The target, a DUF86 domain-containing protein from Chengkuizengella, offers a site where acidic side chains, hydrophobic patches and exposed loop backbone lie close together. A binder has to cover the greasy parts while compensating every polar group it takes away from water. All the structures and outcomes here come from a prediction model, and none has been tested experimentally.

The target sequence is: MYYVNQNQIDKRLEFINWLVETIPQTLDNESVSDKAILFLAQERILHLALESVTDVGSYIIDGFLMRDASSYEDIIEILHGEKVFPSHLLETLLNLVKMRKKIVQEYFHLDRNEVYPILLELPTTLSEFSHSISIYLKHELNS

The starting minibinder, with four helices and an N-terminal loop, is: QPEPSRFGENPERAARRERVAARLRAQGFPDADVERLLQLLRQPGDGYEQIRADPRIAAVFERYLELRRLQ

Modelled complex:
């Protein structure tokens, strides 16, 4: 019936869980004297988070035969509309994926005030997202 | 394929959606309601919100999800 690539999803969820553990370490290092290196790490973490989340989303959309996504934001909207994750995660996940253009195309204009607020929310949001994906897979595949 | 397609219409998924739509019509759902559901499912942003806001379309959507799962 459904053909879901659970192996690829699980690899990304494991990576997301590693990000959840890693992000707080970069936040607690505000006293680190090399602020440029810290910011590059925070930017890279943000980029990895959005890529991991949207990869999982794409595997879910494809495997469960959901509607076609038109953008990275639409991946999040589809998952929310299908009730893959609870509504309280929506704003942070949308804010995360909206950063992709700046990170990839306008990286020379990216500043800490745009990155840091999202990073503060990510450990909780990513942990709940990963959990929600696992529950969704178990419920829908019921094997 | 090692990675899922990111954006754009997938012909196989489109064909499956049409088969579900045909089953809905065969079960007696009005053509207009089925067509409205399909329109809203293709709409980025608030399509799902509009589906749930209209009890008639929400009922079609609940059955659509059941039939899609059986495919």
């Amino acid at each position: 019936m459904y053909y879901v690539n659970q192996n690829q999803i699980d690899k990304r969820l494991e990576f997301i869980n590693w990000l959840v553990e890693t992000i707080p370490q970069t936040l607690d290092n505000e006293s680190v004297s090399d602020k440029a290196i810290l910011f590059l790490a925070q930017e890279r973490i943000l980029h990895l988070a959005l890529e991991s989340v949207t990869d999982v989303g794409s595997y879910i959309i494809d495997g469960f035969l959901m509607r076609d996504a038109s953008s990275y934001e639409d991946i999040i909207e589809i998952l929310h509309g299908e009730k893959v994750f609870p509504s309280h995660l929506l704003e942070t996940l949308l804010n995360l994926v909206k950063m992709r253009k700046k990170i990839v195309q306008e990286y020379f204009h990216l500043d800490r005030n745009e990155v840091y607020p999202i990073l503060l929310e990510l450990p909780t949001t990513l942990s709940e997202f990963s959990h929600s994906i696992s529950i969704y897979l178990k419920h829908e595949l019921n094997s | 394929q090692p990675e899922p397609s990111r954006f754009g219409e997938n012909p196989e998924r489109a064909a499956r959606r049409e088969r579900v739509a045909a089953r809905l019509r065969a079960q007696g759902f009005p053509d207009a309601d089925v067509e409205r559901l399909l329109q809203l499912l293709r709409q980025p942003g608030d399509g799902y919100e509009q589906i749930r806001a209209d009890p008639r379309i929400a009922a079609v959507f609940e059955r659509y999800l059941e039939l899609r799962r059986l495919q």

Each step edits the current lead, initially this starting design, and is judged against it.

The first step combines F7->L in the binder's N-terminal loop with L65->Y in helix 4, and predicted affinity is essentially unchanged. Leucine keeps the phenylalanine's contacts with target A69, S71, Y72 and I75 but loses S70. The tyrosine hydrogen-bonds to target E140, where the old leucine only grazed E82. Several other hydrogen bonds come and go, so gains and losses may cancel. Neither edit is kept.

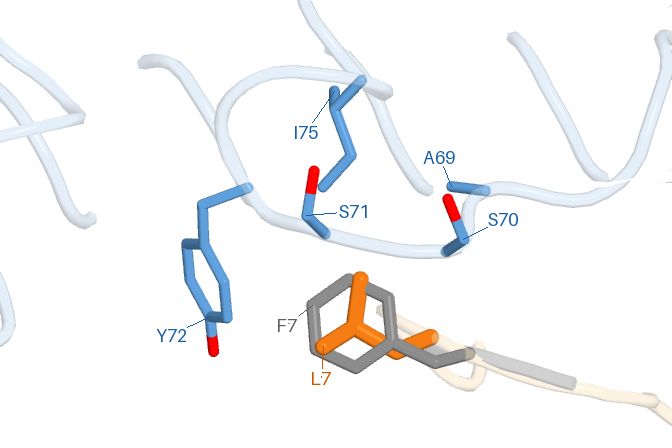
F7->L beside target A69, S70, S71, Y72 and I75, with the old side chain gray, the new one orange and target residues blue. In every panel, a dashed line is a polar contact in that particular model; a bond that most other predictions lack is treated as absent in the text.

Next come N10->S, just before helix 1, and R63->A in helix 4. The design is predicted to bind far more tightly and becomes the current lead. Neither new residue holds a contact with the target, and the asparagine's backbone hydrogen bond to target D68 disappears. However, binder R13 gains hydrogen bonds to the backbone of target I61 and M66, and binder R16 settles against target Y3. Helix 1 may be seating better, though neither edit can be credited alone.

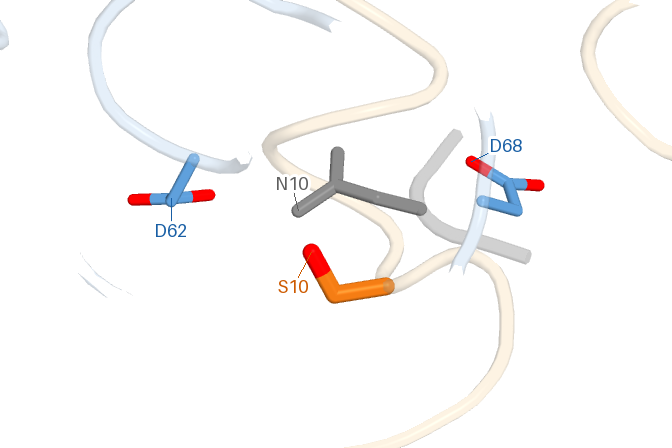
N10->S near target D62 and D68.

With P44->W in the loop after helix 2 and R52->L in helix 3, predicted affinity falls sharply. The model cannot place this variant reliably. The proline sat lightly against target R67, S70 and D74, where an indole may not fit, and leucine cannot replace the arginine's hydrogen bond to the backbone of target G81. Either could be responsible, and both are dropped.

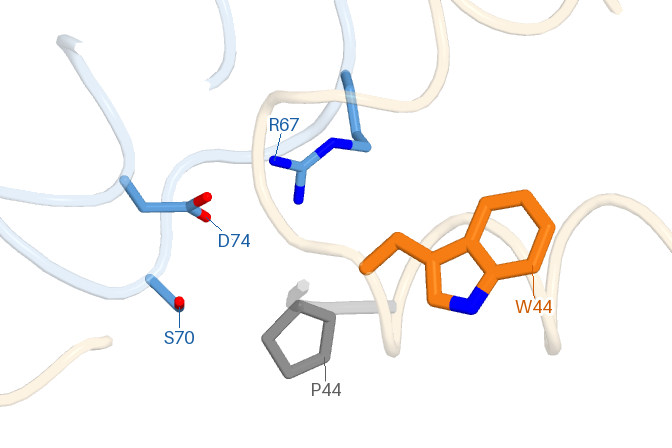
P44->W overlaid on the earlier pose, with target R67, S70 and D74.

E66->I, alone in helix 4, ranks better and is carried forward. Neither side chain makes a persistent contact with the target, so the contacts do not explain the gain. Removing a negative charge near an acidic partner could help, as could a change in the binder's own packing.

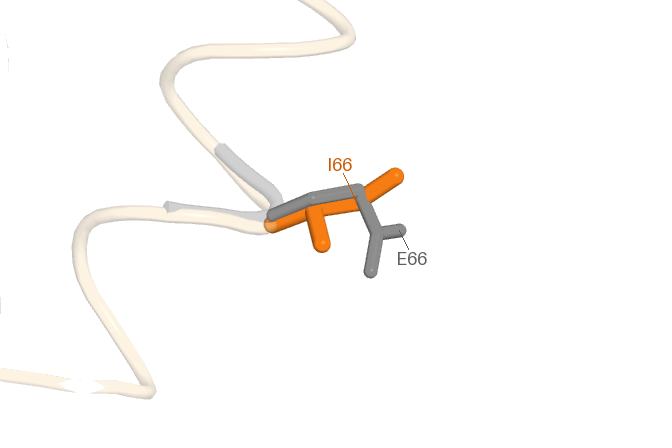
E66->I, with no target residue close enough to draw.

Pairing E12->Q with R17->E in helix 1 gives a far poorer predicted binder, and the pair is discarded. The complex no longer has a trustworthy pose. E12 only brushed target Y3, but R17 lay against target L65, hydrogen-bonded to the M66 backbone and formed a salt bridge with D68. Putting a carboxylate opposite that aspartate is the likelier cause, although it is not tested separately.

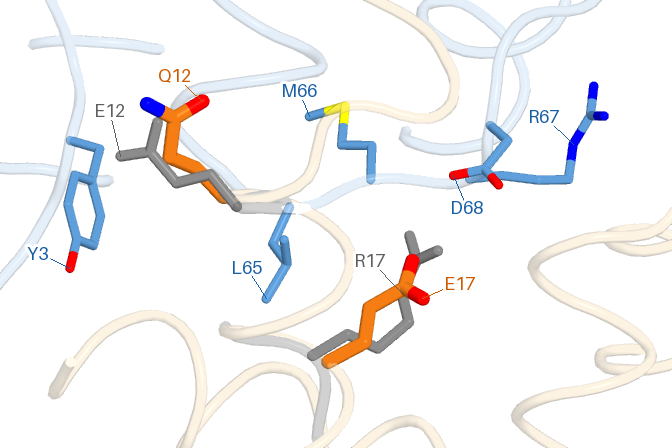
R17->E and E12->Q overlaid on the earlier pose, with target Y3, L65, M66, R67 and D68.

F61->Y in helix 4 is expected to hurt, and the phenylalanine stays. The added hydroxyl turns a marginal contact with target E82 into a hydrogen bond, but binder Q43 loses its backbone hydrogen bond to target R67, and binder R52 loses its bond to G81. Accommodating the hydroxyl may shift the binder enough to cost more than it earns.

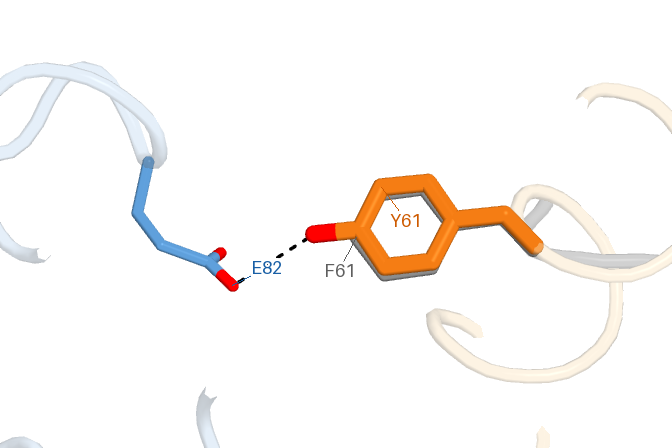
F61->Y beside target E82.

The next step makes P30->A, in the loop before helix 2, and A59->R in helix 4. The ranking holds about level and the current lead stands. Both positions stay clear of the target before and after, which fits the lack of effect.

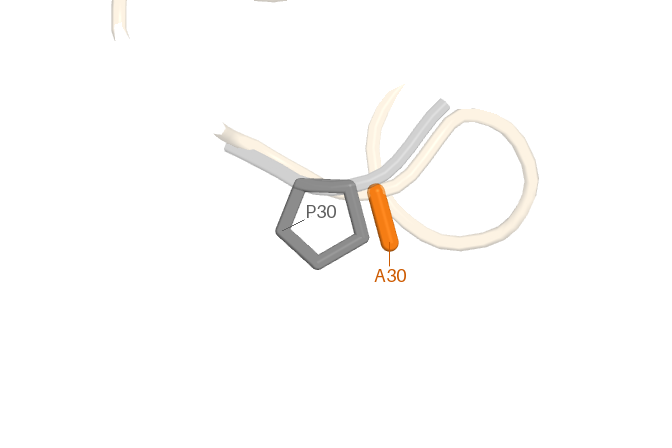
P30->A, with no target residue near enough to show.

V60->A in helix 4 leaves predicted affinity about where it was and is not adopted. Neither residue engages the target, and the modelled binder seems to tolerate the loss of two methyl groups here.

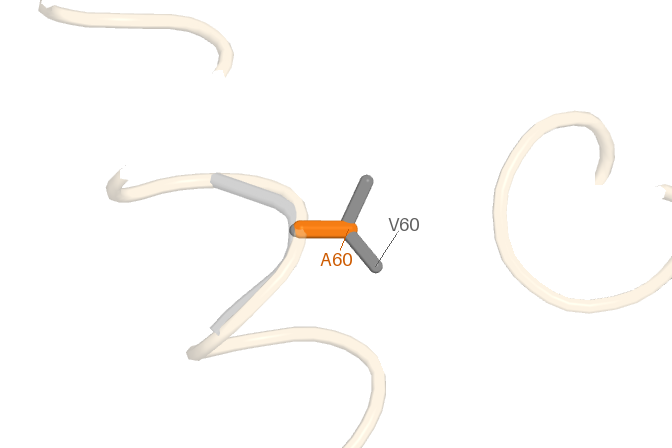
V60->A, with no target residue within drawing range.

After R42->L in helix 2, the design is predicted to bind much more weakly, so the arginine is retained. It only skimmed target D68, and leucine only skims R67. The larger changes are in binder helix 1, where R13 loses target L65 and its hydrogen bond to the R67 backbone, and R16 leaves target Y3. R42 may supply useful charge near D68 or help position helix 1.

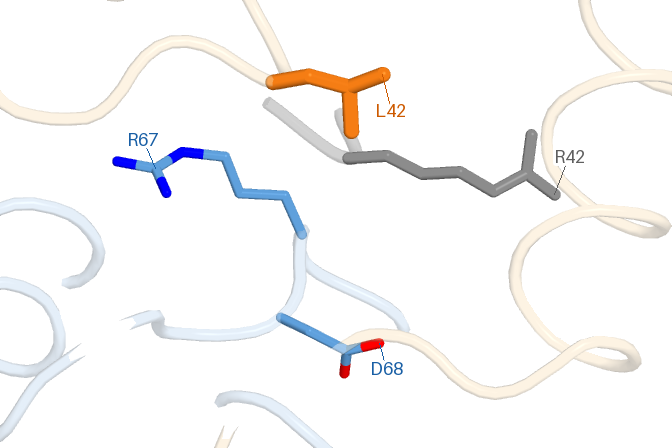
R42->L near target R67 and D68.

Combining A59->R and V60->A in helix 4 makes no appreciable difference to the ranking. Neither reaches the target. Binder R69 picks up a hydrogen bond to target S143, with no evident net benefit, and the current lead is unchanged.

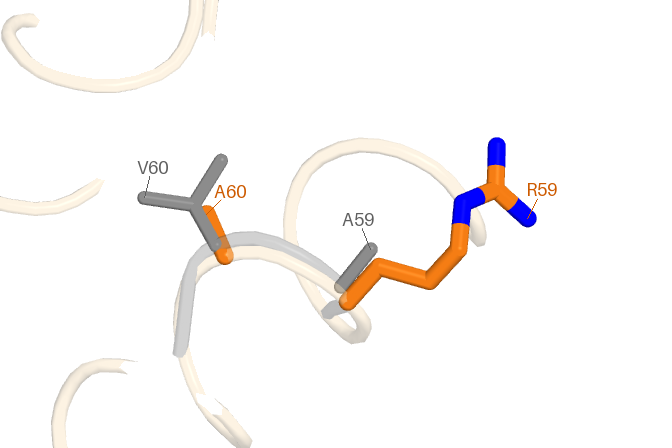
A59->R and V60->A, with no target residue close enough to draw.

E9->P in the N-terminal loop, together with I66->E in helix 4, ranks far worse and is rejected. Proline removes a carboxylate from beside target D68, which looks attractive, but it also constrains the backbone, and binder R13 loses its hydrogen bond to the backbone of target R67. Position 66 still makes no contact. Reversing the earlier favorable edit there probably explains part of the fall, and the proline may add to it.

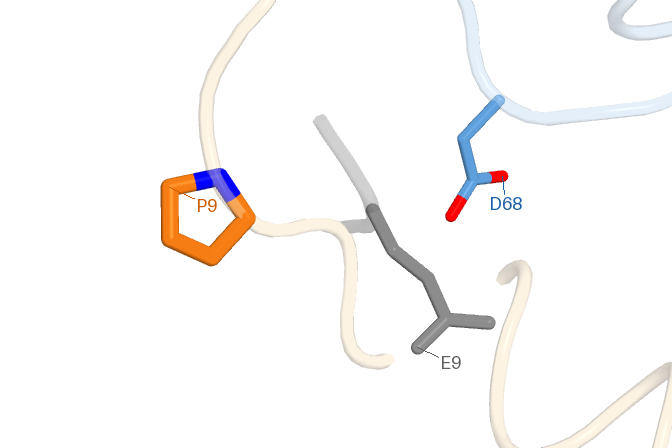
E9->P beside target D68.

With R42->M in helix 2, predicted affinity drops steeply, and the edit is set aside. Like leucine, methionine makes only glancing contact with target R67. Again binder R13 loses the R67 backbone and binder R16 loses target Y3. Since a branched and a flexible hydrophobe behave alike, the arginine's charge or hydrogen bonding probably matters more than its length.

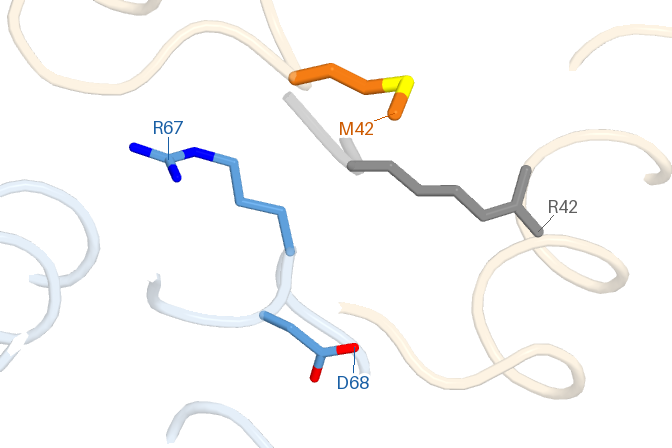
R42->M near target R67 and D68.

Q1->L at the N-terminus, with A59->R and L65->K in helix 4, yields a better predicted binder, and all three enter the current lead. The contacts say little about why. L1 just reaches target Q105, K65 grazes target E82 as the leucine did, and R59 touches nothing on the target. Extra positive charge may suit the acidic surface, though the earlier variants carrying A59->R showed no gain, and no edit here is isolated.

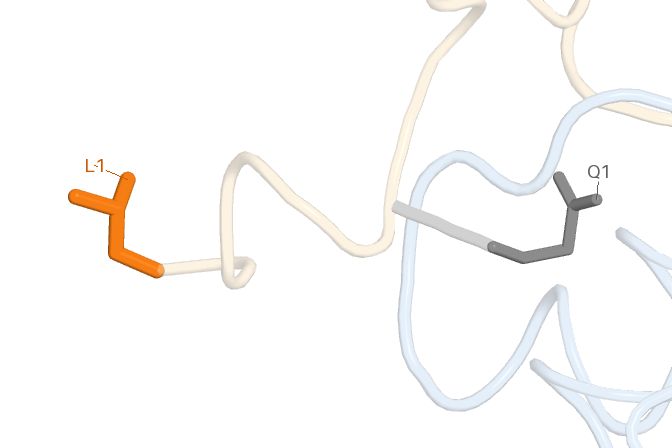
Q1->L, with the old binder overlaid on the new pose and no target residue close enough to draw.

E3->F and F7->Y in the N-terminal loop, plus K65->R in helix 4, rank worse and are not kept. F3 gives up the glutamate's salt bridge with target R100 and takes over the patch from A69 to I75 that F7 occupied, while Y7 lies against target S58, Y72 and I75. R65 gains salt bridges with target E82 and E140, but binder R13 loses the R67 backbone. The loop rearrangement may cost more than the new ion pairs return.

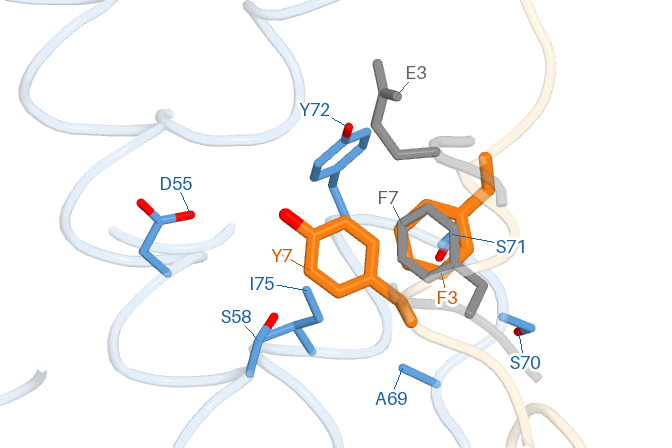
F7->Y and E3->F with target D55, S58, A69, S70, S71, Y72 and I75.

When E3->T and F7->Y in that loop accompany R13->Q in helix 1, the design is predicted to bind far more weakly and is dropped. Its placement is too uncertain to read new contacts. R13 had bridged target D62 and D68 while hydrogen-bonding to the backbone of I61, M66 and R67, a network that a shorter, neutral glutamine could hardly sustain. It is the main suspect, but threonine also forfeits the salt bridge to target R100, and the tyrosine may contribute.

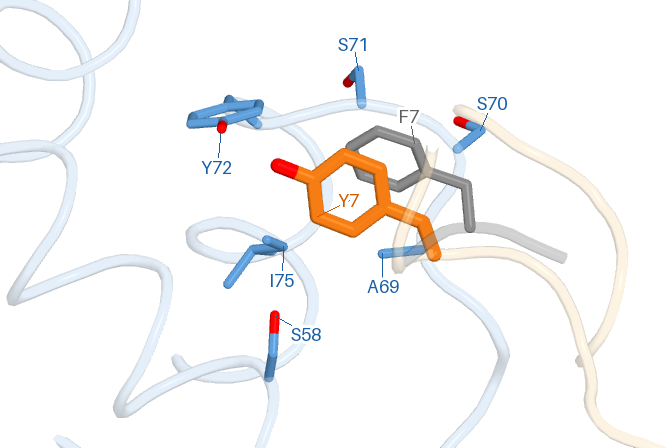
F7->Y with target S58, A69, S70, S71, Y72 and I75.

Y48->F in helix 3 lowers predicted affinity, so the tyrosine remains. The ring still rests on target R67, I78, G81 and E82, but the hydrogen bonds to E82 and the R67 backbone vanish, and binder R52 loses its bond to G81. With only the hydroxyl removed, this is good evidence that its polar contacts matter in the model.

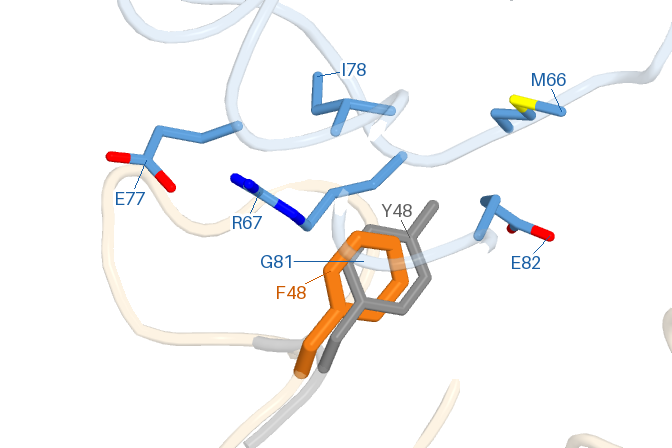
Y48->F among target M66, R67, E77, I78, G81 and E82.

F7->Y in the loop, R17->L in helix 1 and L41->F in helix 2 together make a much poorer predicted binder, and none is retained. F41 preserves the leucine's contacts with target R67 and D68. L17 touches target L65 but surrenders the D68 salt bridge and the M66 backbone bond. Y7 hydrogen-bonds to target S58 while leaving S70, S71 and Y72. Binder G8 also lets go of target A69, and binder R13 of I61 and D62, suggesting that the loop and helix 1 loosen together.

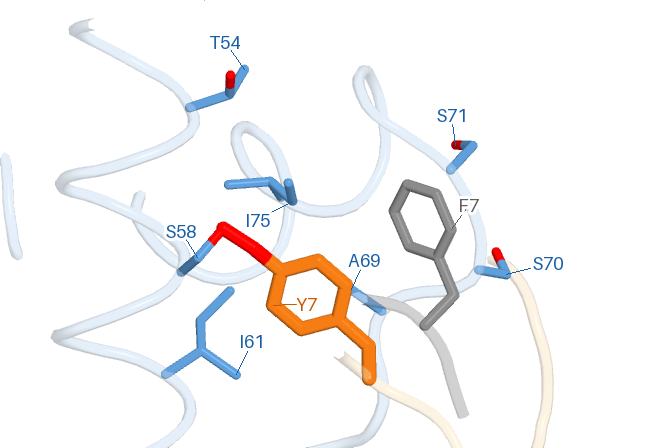
F7->Y with target T54, S58, I61, A69, S70, S71 and I75.

R16->K in helix 1 with R68->W in helix 4 is expected to hurt badly, and both are discarded. No dependable pose emerges. R16 had paired with target D62, hydrogen-bonded to the backbone of D62 and G63, and leaned on Y3 and L65. Lysine keeps the charge but lacks the guanidinium's spread of donors. Tryptophan cannot reproduce R68's salt bridge with target E82 and may disturb its hold on F64. The two effects cannot be separated.

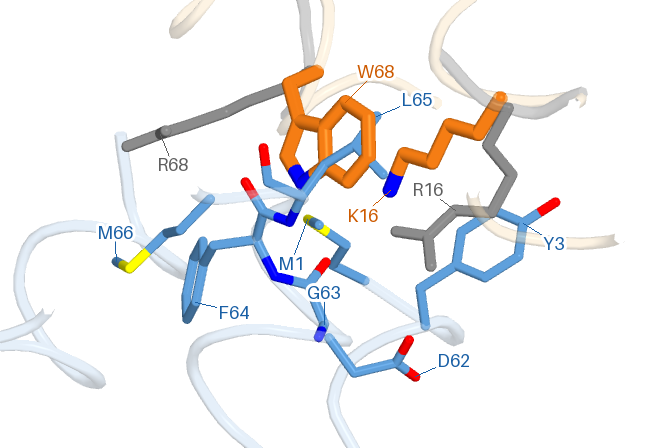
R68->W and R16->K overlaid on the earlier pose, with target M1, Y3, D62, G63, F64, L65 and M66.

The best design carries Q1->L, N10->S, A59->R, R63->A, L65->K and E66->I. It ranks far better than the start, and its interface is modelled with confidence.

Its sequence is: LPEPSRFGESPERAARRERVAARLRAQGFPDADVERLLQLLRQPGDGYEQIRADPRIARVFEAYKILRRLQ

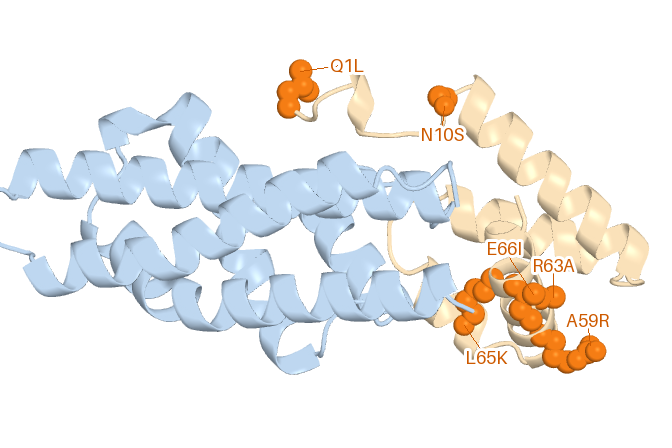
The final complex, with the target pale blue, the binder pale orange and side chains that differ from the start as orange spheres.

The predictions favor a binder that grips the target stretch from I61 to A69 through both its carboxylates and its backbone. Arginines at binder positions 13, 16 and 17 suit this job, pairing with target D62 and D68 while donating hydrogen bonds to the main chain, although each was changed only alongside other edits. Binder position 42 favors arginine over leucine or methionine despite little direct contact, and position 48 wants tyrosine, with both its ring and its hydroxyl against target R67 and E82.

Around that core, the best model has binder R6 on target D55, E3 on R100, R52 on the G81 backbone, R68 on E82 and R69 on E140. Binder position 7 appears to want a nonpolar side chain against target Y72 and I75: leucine seems tolerated, whereas every combination containing tyrosine ranks worse. The predictions argue against stripping the interface arginines, placing glutamate at binder position 17 or 66, and adding a hydroxyl at 61 for the sake of a new hydrogen bond. The gains come from edits that make little or no direct contact, with the central anchors left intact.